The target is a blue (type 1) copper domain-containing protein from Deinococcus.

Target sequence: MDKRLIIGTLTGLGLLAACMPSMAQTTTPAAAPAAQAVAKPTEITMKLNEWTMGMDMPDMKVKGAVTFNLENVGKFPHTLAIRGKIGDKDIMISSAVLKAGEKTSLTVTLPAGTYTTYCPVGKHEAQGMKADLVVE

Starting minibinder sequence: QAYIFTSEDLRRFGRMPRAVLERFLREVARQMPGMSDAQIRELRRRLLEILNSGGSDMEKFFEIFGVLSEFGIPMSLIMLLRAMLYQ

Predicted starting complex, target first:
């Protein structure tokens, strides 16, 4: 199930055929939502381990949506959380906790800004499980 | 699945009333029978220490979330705690 909710529907094509000389004849069947296909999210793999976020991108700079493909390759439970500000408001987004060997994916779309990805479990952030995420 | 915590959520966690904390711990005991009374007392002690500290609401939220995660509190119970904070 896609975890992104895209709200905003382009409402229907309504062309009333009238017996009028009209040059507005370019009624392309609406290129389906596919003609407005969202750019593919940047994909980042994180192999969560003691004591790293384990990302496959050394500096996380993204445009638009980002998909995190998470695998806990460590021995302890680990989680991806993302904290930062949107406007002057604090926000935190968290995945489910991953037991050793578990995998999941998380897709987020965040406004431009600098965020912190980290593991919120116990003291894991302080031990090194932290990395910046820059959204351009 | 993503779990989203807003500024208002952070504030309410950091300002958690004692009555809400005790209600939550009773629910932890009910839903997590593998936790001993000693573990629940230690969880209470850790959470009260954070709540009584001089940190900001945001700092308190992050520490609270970290302690709950350390004790293995599932996200379903963390979401229940959030709901209690709005009652």

All structures and effects on binding described here come from computational prediction, not from laboratory measurement.

## Variant 1: S7H+F62W

Binder Ser7, in helix 1, touches target Lys89 and hydrogen-bonds to the Asp90 backbone, while Phe62, in helix 4, rests on target Arg83 and Met92. The S7H+F62W change is predicted to help binding, and it becomes the template, the best design so far, on which further mutations are made. His7 adds packing against target Asp90, and Trp62 keeps the same partners. The larger side chains may cover more surface, though this variant does not separate their contributions.

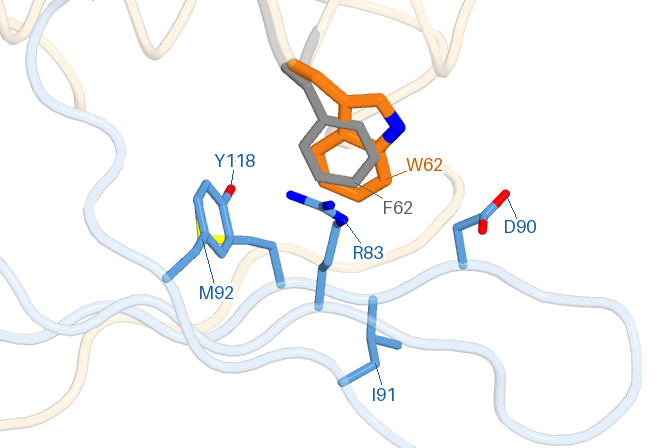
F62W near target Arg83 and Met92, with the old binder laid onto the new pose, the old side chain gray, the new one orange and target residues blue. Here and below, any dashes link polar atoms that lie close in one sampled model; only those that persist from model to model count as bonds in the text.

## Variant 2: A2P+H7S

Binder Ala2, in a loop, grazes target Ile93, Ser94 and Leu106, and His7 lies against target Lys89 and Asp90. With A2P+H7S, predicted binding suffers greatly. Pro2 meets target Leu5 and Leu106, but Ser7 retains only its hydrogen bonds. Lost packing at position 7 may contribute, and the role of the proline is unresolved.

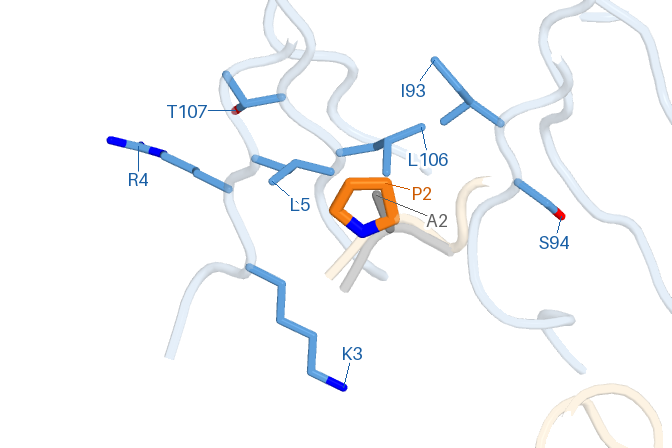
A2P near target Leu5, Ile93, Ser94 and Leu106.

## Variant 3: H7S

H7S alone removes the binder ring that contacts target Lys89 and Asp90. Engagement with the target is expected to fade sharply. The hydrogen bonds survive, but the packing disappears, and binder Leu10, Trp62 and Glu70 also lose contacts. Histidine probably helps seat the binder in a way that hydrogen bonds alone do not.

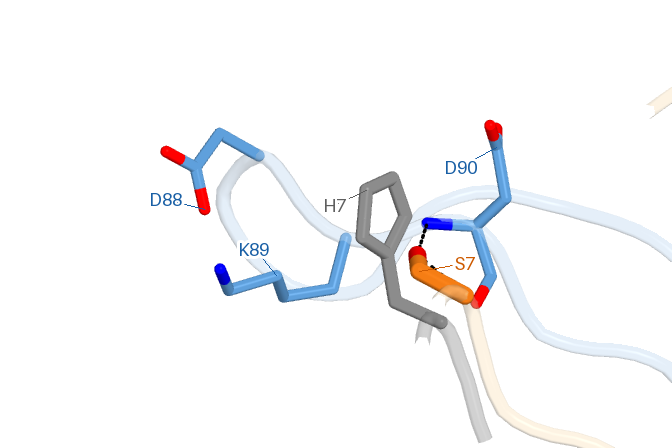
H7S beside target Asp88, Lys89 and Asp90.

## Variant 4: S69V

Binder Ser69, in helix 4, touches Val121 in a target loop. The modelled effect of S69V on binding is favorable, and the mutation joins the template. Val69 reaches target Val97 and Pro120 as well as Val121. A compact nonpolar side chain probably suits this hydrophobic patch better than a hydroxyl, which is costly to shield from water.

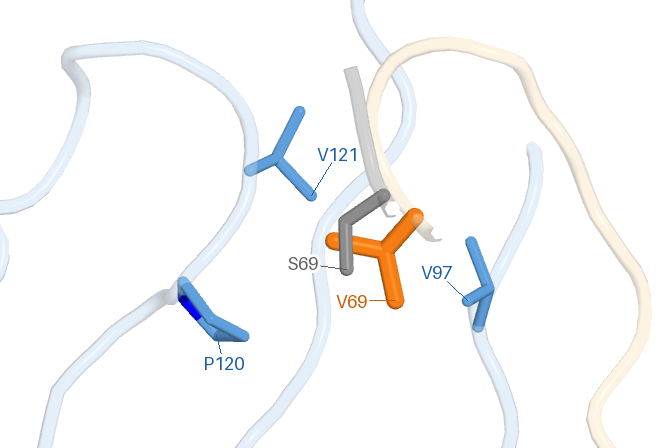
S69V among target Val97, Pro120 and Val121.

## Variant 5: F5Y+G66E

Phe5, in the binder strand, meets target Met92 through packing and a backbone hydrogen bond, while Gly66, in helix 4, skims target Pro120 and Gly122. F5Y+G66E is predicted to perform far worse than the template. Tyr5 preserves the old contacts, Glu66 finds no stable partner, and binder Val69 loses target Val97. The glutamate may crowd the helix against the target loop, or the tyrosine hydroxyl may be poorly accommodated.

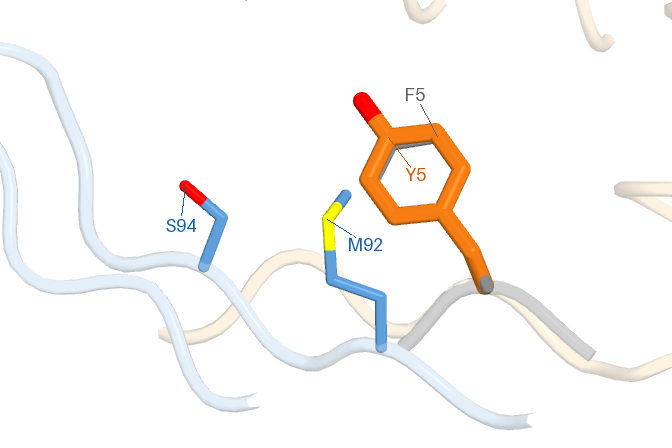
F5Y beside target Met92 and Ser94.

## Variant 6: Y3T+I4K

In the binder strand, Tyr3 pairs with the backbone of target Ser94 and covers Ser95 and Ala96, while Ile4 contacts target Leu5 and Ile7. The Y3T+I4K change hurts predicted binding. Thr3 keeps only the backbone bond, and Lys4 lies against target Ile93 instead. Both mutations reduce the strand's hydrophobic character, a plausible cause of the decline.

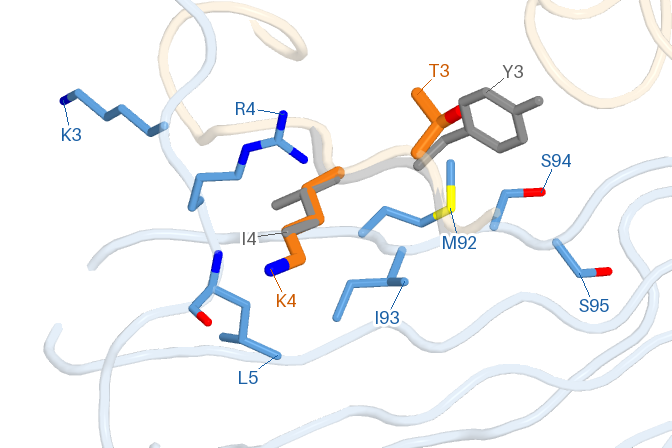
Y3T+I4K near target Leu5, Ile93, Ser94 and Ser95.

## Variant 7: I4E+F5N

Binder Ile4 touches target Leu5 and Ile7, and Phe5 sits on target Met92. With I4E+F5N, computed binding suffers severely. The binder cannot be placed reliably, so no new contacts can be assigned. Charged and polar side chains probably deprive the strand of the nonpolar packing that supports its backbone pairing.

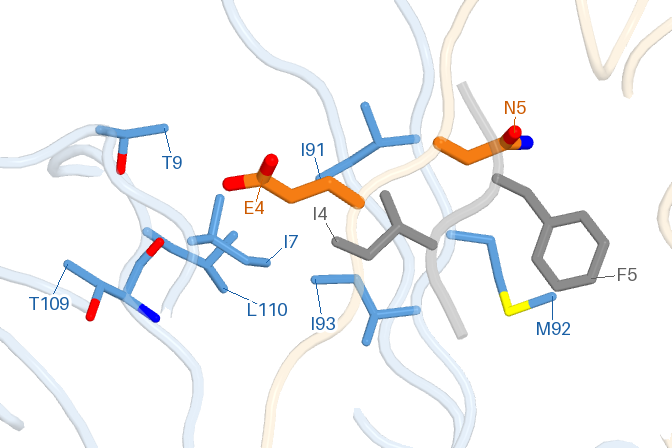
I4E+F5N laid onto the template's pose, near target Ile7, Ile91, Met92 and Ile93.

## Variant 8: L10Y+V69W

Binder Leu10, in helix 1, leans on target Asp90, and Val69 fits against target Val97, Pro120 and Val121. Engagement of the L10Y+V69W variant is expected to fall steeply. No dependable binding arrangement emerges. Either aromatic ring may be too bulky for a site that suits a smaller aliphatic residue.

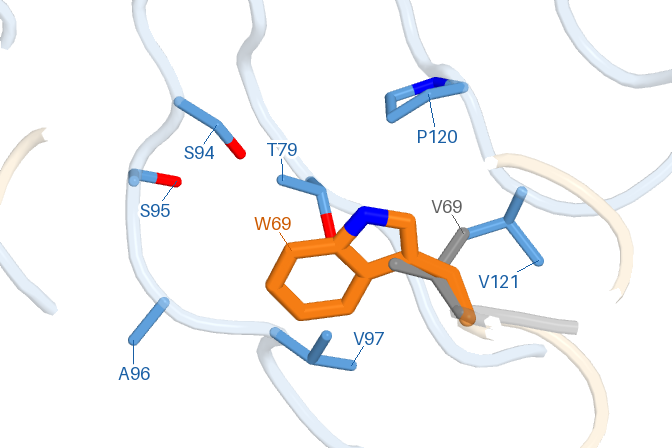
V69W near target Thr79, Val97, Pro120 and Val121.

## Variant 9: V69Y

V69Y changes only the binder valine that contacts target Val97, Pro120 and Val121. Its predicted effect on binding is strongly detrimental. Tyr69 nevertheless keeps those partners, reaches target Thr79, and hydrogen-bonds to target Ser94 and the Ser95 backbone. These contacts do not explain the loss, although fitting a large ring with a polar tip may carry a cost of its own.

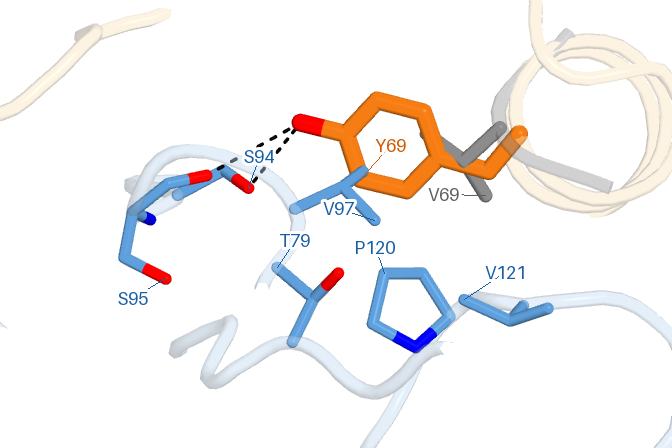
V69Y among target Thr79, Ser94, Ser95, Val97, Pro120 and Val121.

## Variant 10: H7S+L10M

Binder His7 and Leu10 both contact target Asp90, and His7 also touches target Lys89. H7S+L10M performs worse than the template in the prediction. Ser7 again loses its packing, while Met10 extends along target Asp90, Ile91 and Met92. The decline is smaller than with H7S in the earlier template, so the flexible methionine may compensate in part, although Val69 is now present too.

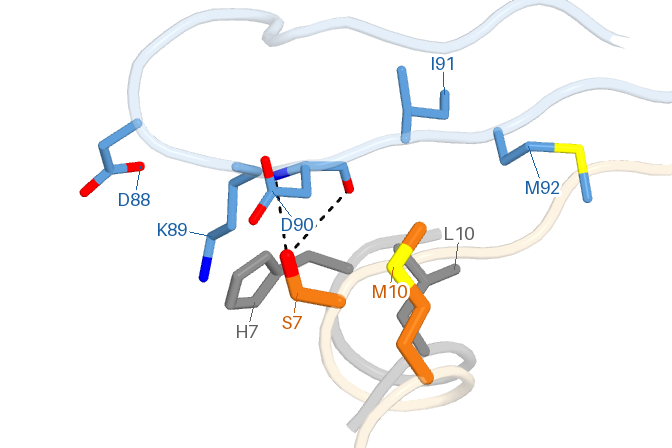
H7S+L10M along target Lys89, Asp90, Ile91 and Met92.

## Variant 11: Y3F+F5L

Binder Tyr3 covers target Ser95 and Ala96, and Phe5 covers target Met92. The Y3F+F5L change is computed to hurt binding. Both positions keep their backbone bonds and packing partners, but binder Phe61 loses target Met92 and binder Phe65 loses target Ser94. The smaller leucine may support these rings less well, though the missing tyrosine hydroxyl could also matter.

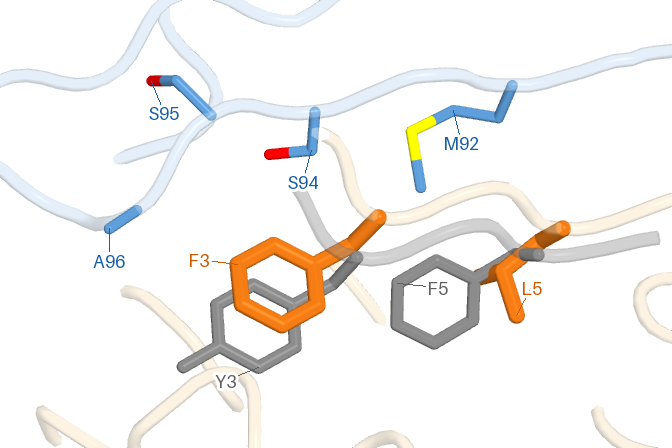
Y3F+F5L beside target Met92, Ser94, Ser95 and Ala96.

## Variant 12: F61N+M75L

Binder Phe61, in helix 4, contacts target Met92, whereas Met75, in helix 5, only brushes target Ser95 and Ala96. With F61N+M75L, modelled binding suffers heavily. Neither new residue holds a lasting contact with the target. Thinning the aromatic cover over target Met92 is a plausible cause, but neither mutation is tested alone.

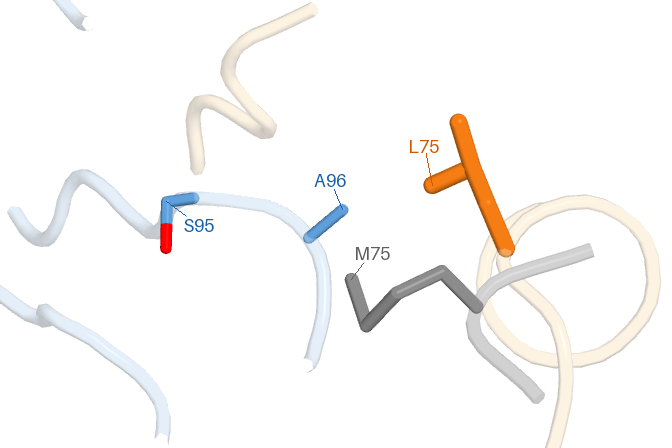
M75L near target Ser95 and Ala96.

## Variant 13: Y3N

Y3N replaces the binder ring lying over target Ser95 and Ala96 with a short amide. Engagement with the target is predicted to weaken greatly. Asn3 keeps the strand pairing and adds a hydrogen bond to the backbone of target Ser94, but the ring's packing is gone. As Thr3 also suggests, this position seems to need a broad side chain more than another polar group.

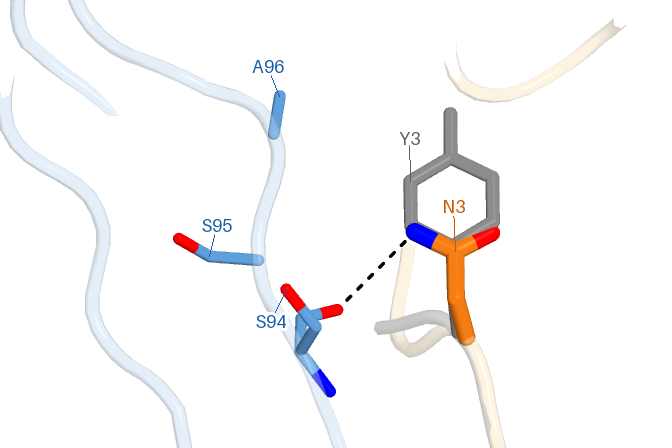
Y3N beside target Ser94, Ser95 and Ala96.

## Variant 14: F5W+M75I

Binder Phe5 rests on target Met92, and Met75 makes marginal contact with target Ser95 and Ala96. The computed effect of F5W+M75I on binding is detrimental. Trp5 gains packing with target Ile93 and a hydrogen bond to Ser94, while Ile75 stays peripheral. However, binder Trp62 loses target Met92 and binder His7 stops packing against target Asp90, suggesting that the larger ring may disturb the surrounding fit.

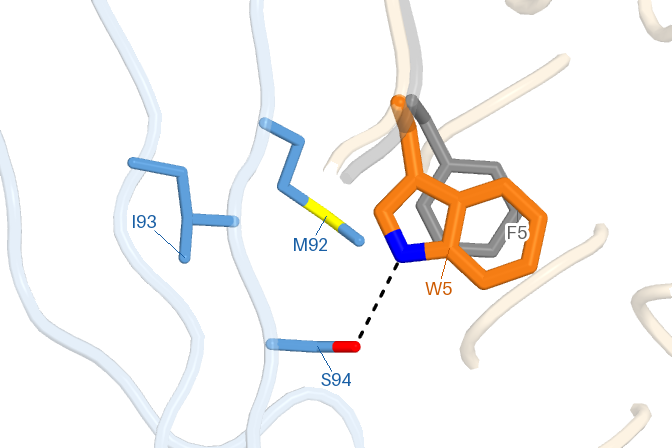
F5W beside target Met92, Ile93 and Ser94.

## Variant 15: F65L+E70Q

In binder helix 4, Phe65 spans target Met92, Ser94 and Pro120, and Glu70 touches target Gly122. F65L+E70Q is expected to perform far worse than the template. Its placement is too uncertain to define contacts. Leucine may be too small to bridge the target's strand and loop, although removing the glutamate's charge may also contribute.

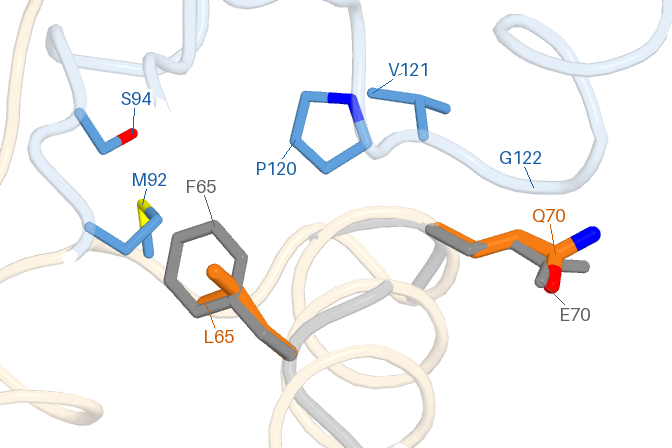
F65L+E70Q laid onto the template's pose, near target Met92, Ser94, Pro120 and Gly122.

## Variant 16: L10R+F65S

Binder Leu10 contacts target Asp90, and Phe65 lies across target Met92, Ser94 and Pro120. The L10R+F65S change is predicted to hurt binding severely. No reliable complex results, so there is no evidence that Arg10 pairs with target Asp90. The loss of nonpolar surface at either position could be responsible.

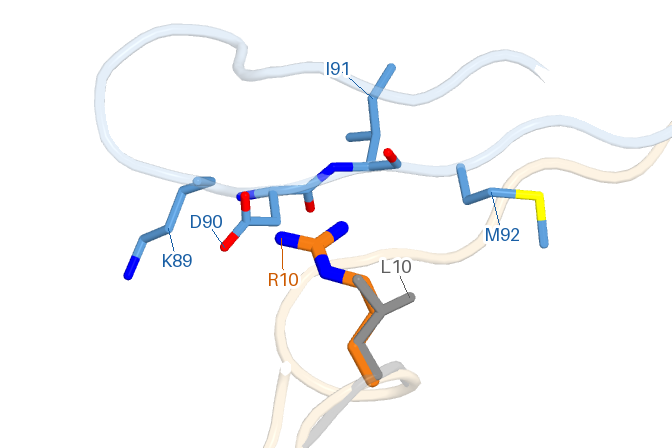
L10R laid onto the template's pose, near target Lys89, Asp90, Ile91 and Met92.

## Variant 17: F5H+H7N

Binder Phe5 and His7 hold target Met92 and Asp90, respectively, through backbone bonds and packing. With F5H+H7N, predicted binding suffers greatly. The binder's position on the target is again unresolved. A polar ring at position 5 probably suits the methionine poorly, and asparagine offers less packing surface at position 7.

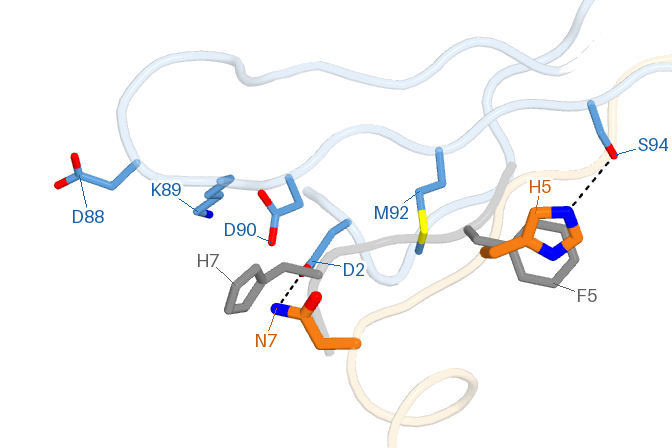
F5H+H7N near target Lys89, Asp90, Met92 and Ser94.

## Variant 18: H7S+W62Y

Binder His7 lies against target Lys89 and Asp90, and Trp62 against target Arg83 and Met92. Engagement of the H7S+W62Y variant is expected to remain about steady, and the template is unchanged. Tyr62 keeps both partners, and Ser7 retains contact with target Lys89, unlike in the other H7S variants. The cost of serine thus appears to depend on context, and a smaller ring at position 62 may offset it.

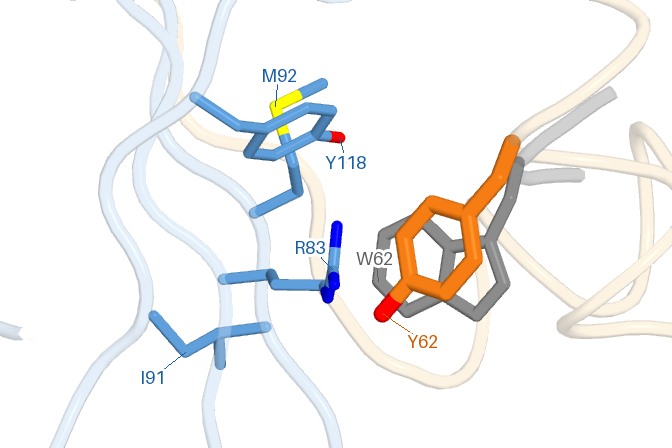
W62Y among target Arg83, Ile91, Met92 and Tyr118.

## Variant 19: M58K+W62F

In binder helix 4, Met58 touches target Asp90, and Trp62 touches target Arg83 and Met92. The predicted effect of M58K+W62F on binding is favorable, and this variant becomes the template. Lys58 keeps the packing and forms a salt bridge with target Asp90, despite the like charge of target Lys85 nearby. Phe62 retains both partners, while binder His7 no longer packs against target Asp90. The gain may reflect the charge pair, the smaller ring or both.

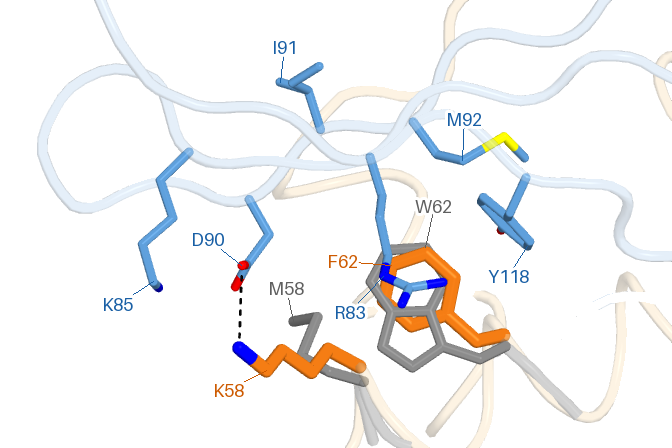
M58K+W62F near target Arg83, Lys85, Asp90 and Met92.

## Best design and target preferences

Variant 19 is the best design overall, with predicted binding far better than that of the starting sequence. It carries S7H+M58K+S69V, and position 62 has returned to phenylalanine.

Final sequence: QAYIFTHEDLRRFGRMPRAVLERFLREVARQMPGMSDAQIRELRRRLLEILNSGGSDKEKFFEIFGVLVEFGIPMSLIMLLRAMLYQ

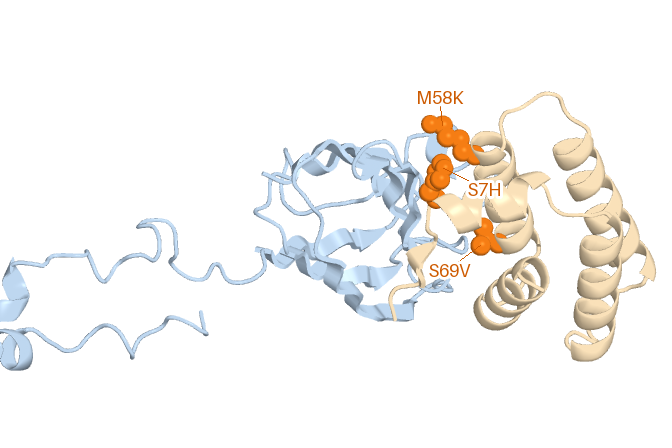
The final complex, with the target pale blue, the binder pale orange and side chains that differ from the start as orange spheres.

The predictions favor a binder whose backbone at positions 3, 5 and 7 pairs with target Ser94, Met92 and Asp90, supported by side-chain packing. The preferred residues are tyrosine at 3, a hydrophobic residue such as isoleucine at 4, phenylalanine at 5 and histidine at 7, although serine at 7 is tolerated alongside binder Tyr62.

Around target Met92, they favor an aromatic cluster of binder Phe5, Phe61, Phe62 and Phe65, with position 62 accepting other aromatic rings. Binder Leu10 and a positively charged Lys58 suit the surroundings of target Asp90, and a compact nonpolar valine at 69 suits the patch formed by target Val97, Pro120 and Val121.

The predictions disfavor bulky rings at binder position 69 and a short polar residue at 3. On the evidence of paired mutations, they also disfavor charge at 4 and replacement of the phenylalanines at 5, 61 or 65. An added hydrogen bond is not, on its own, a reason to give up a side chain that already fits.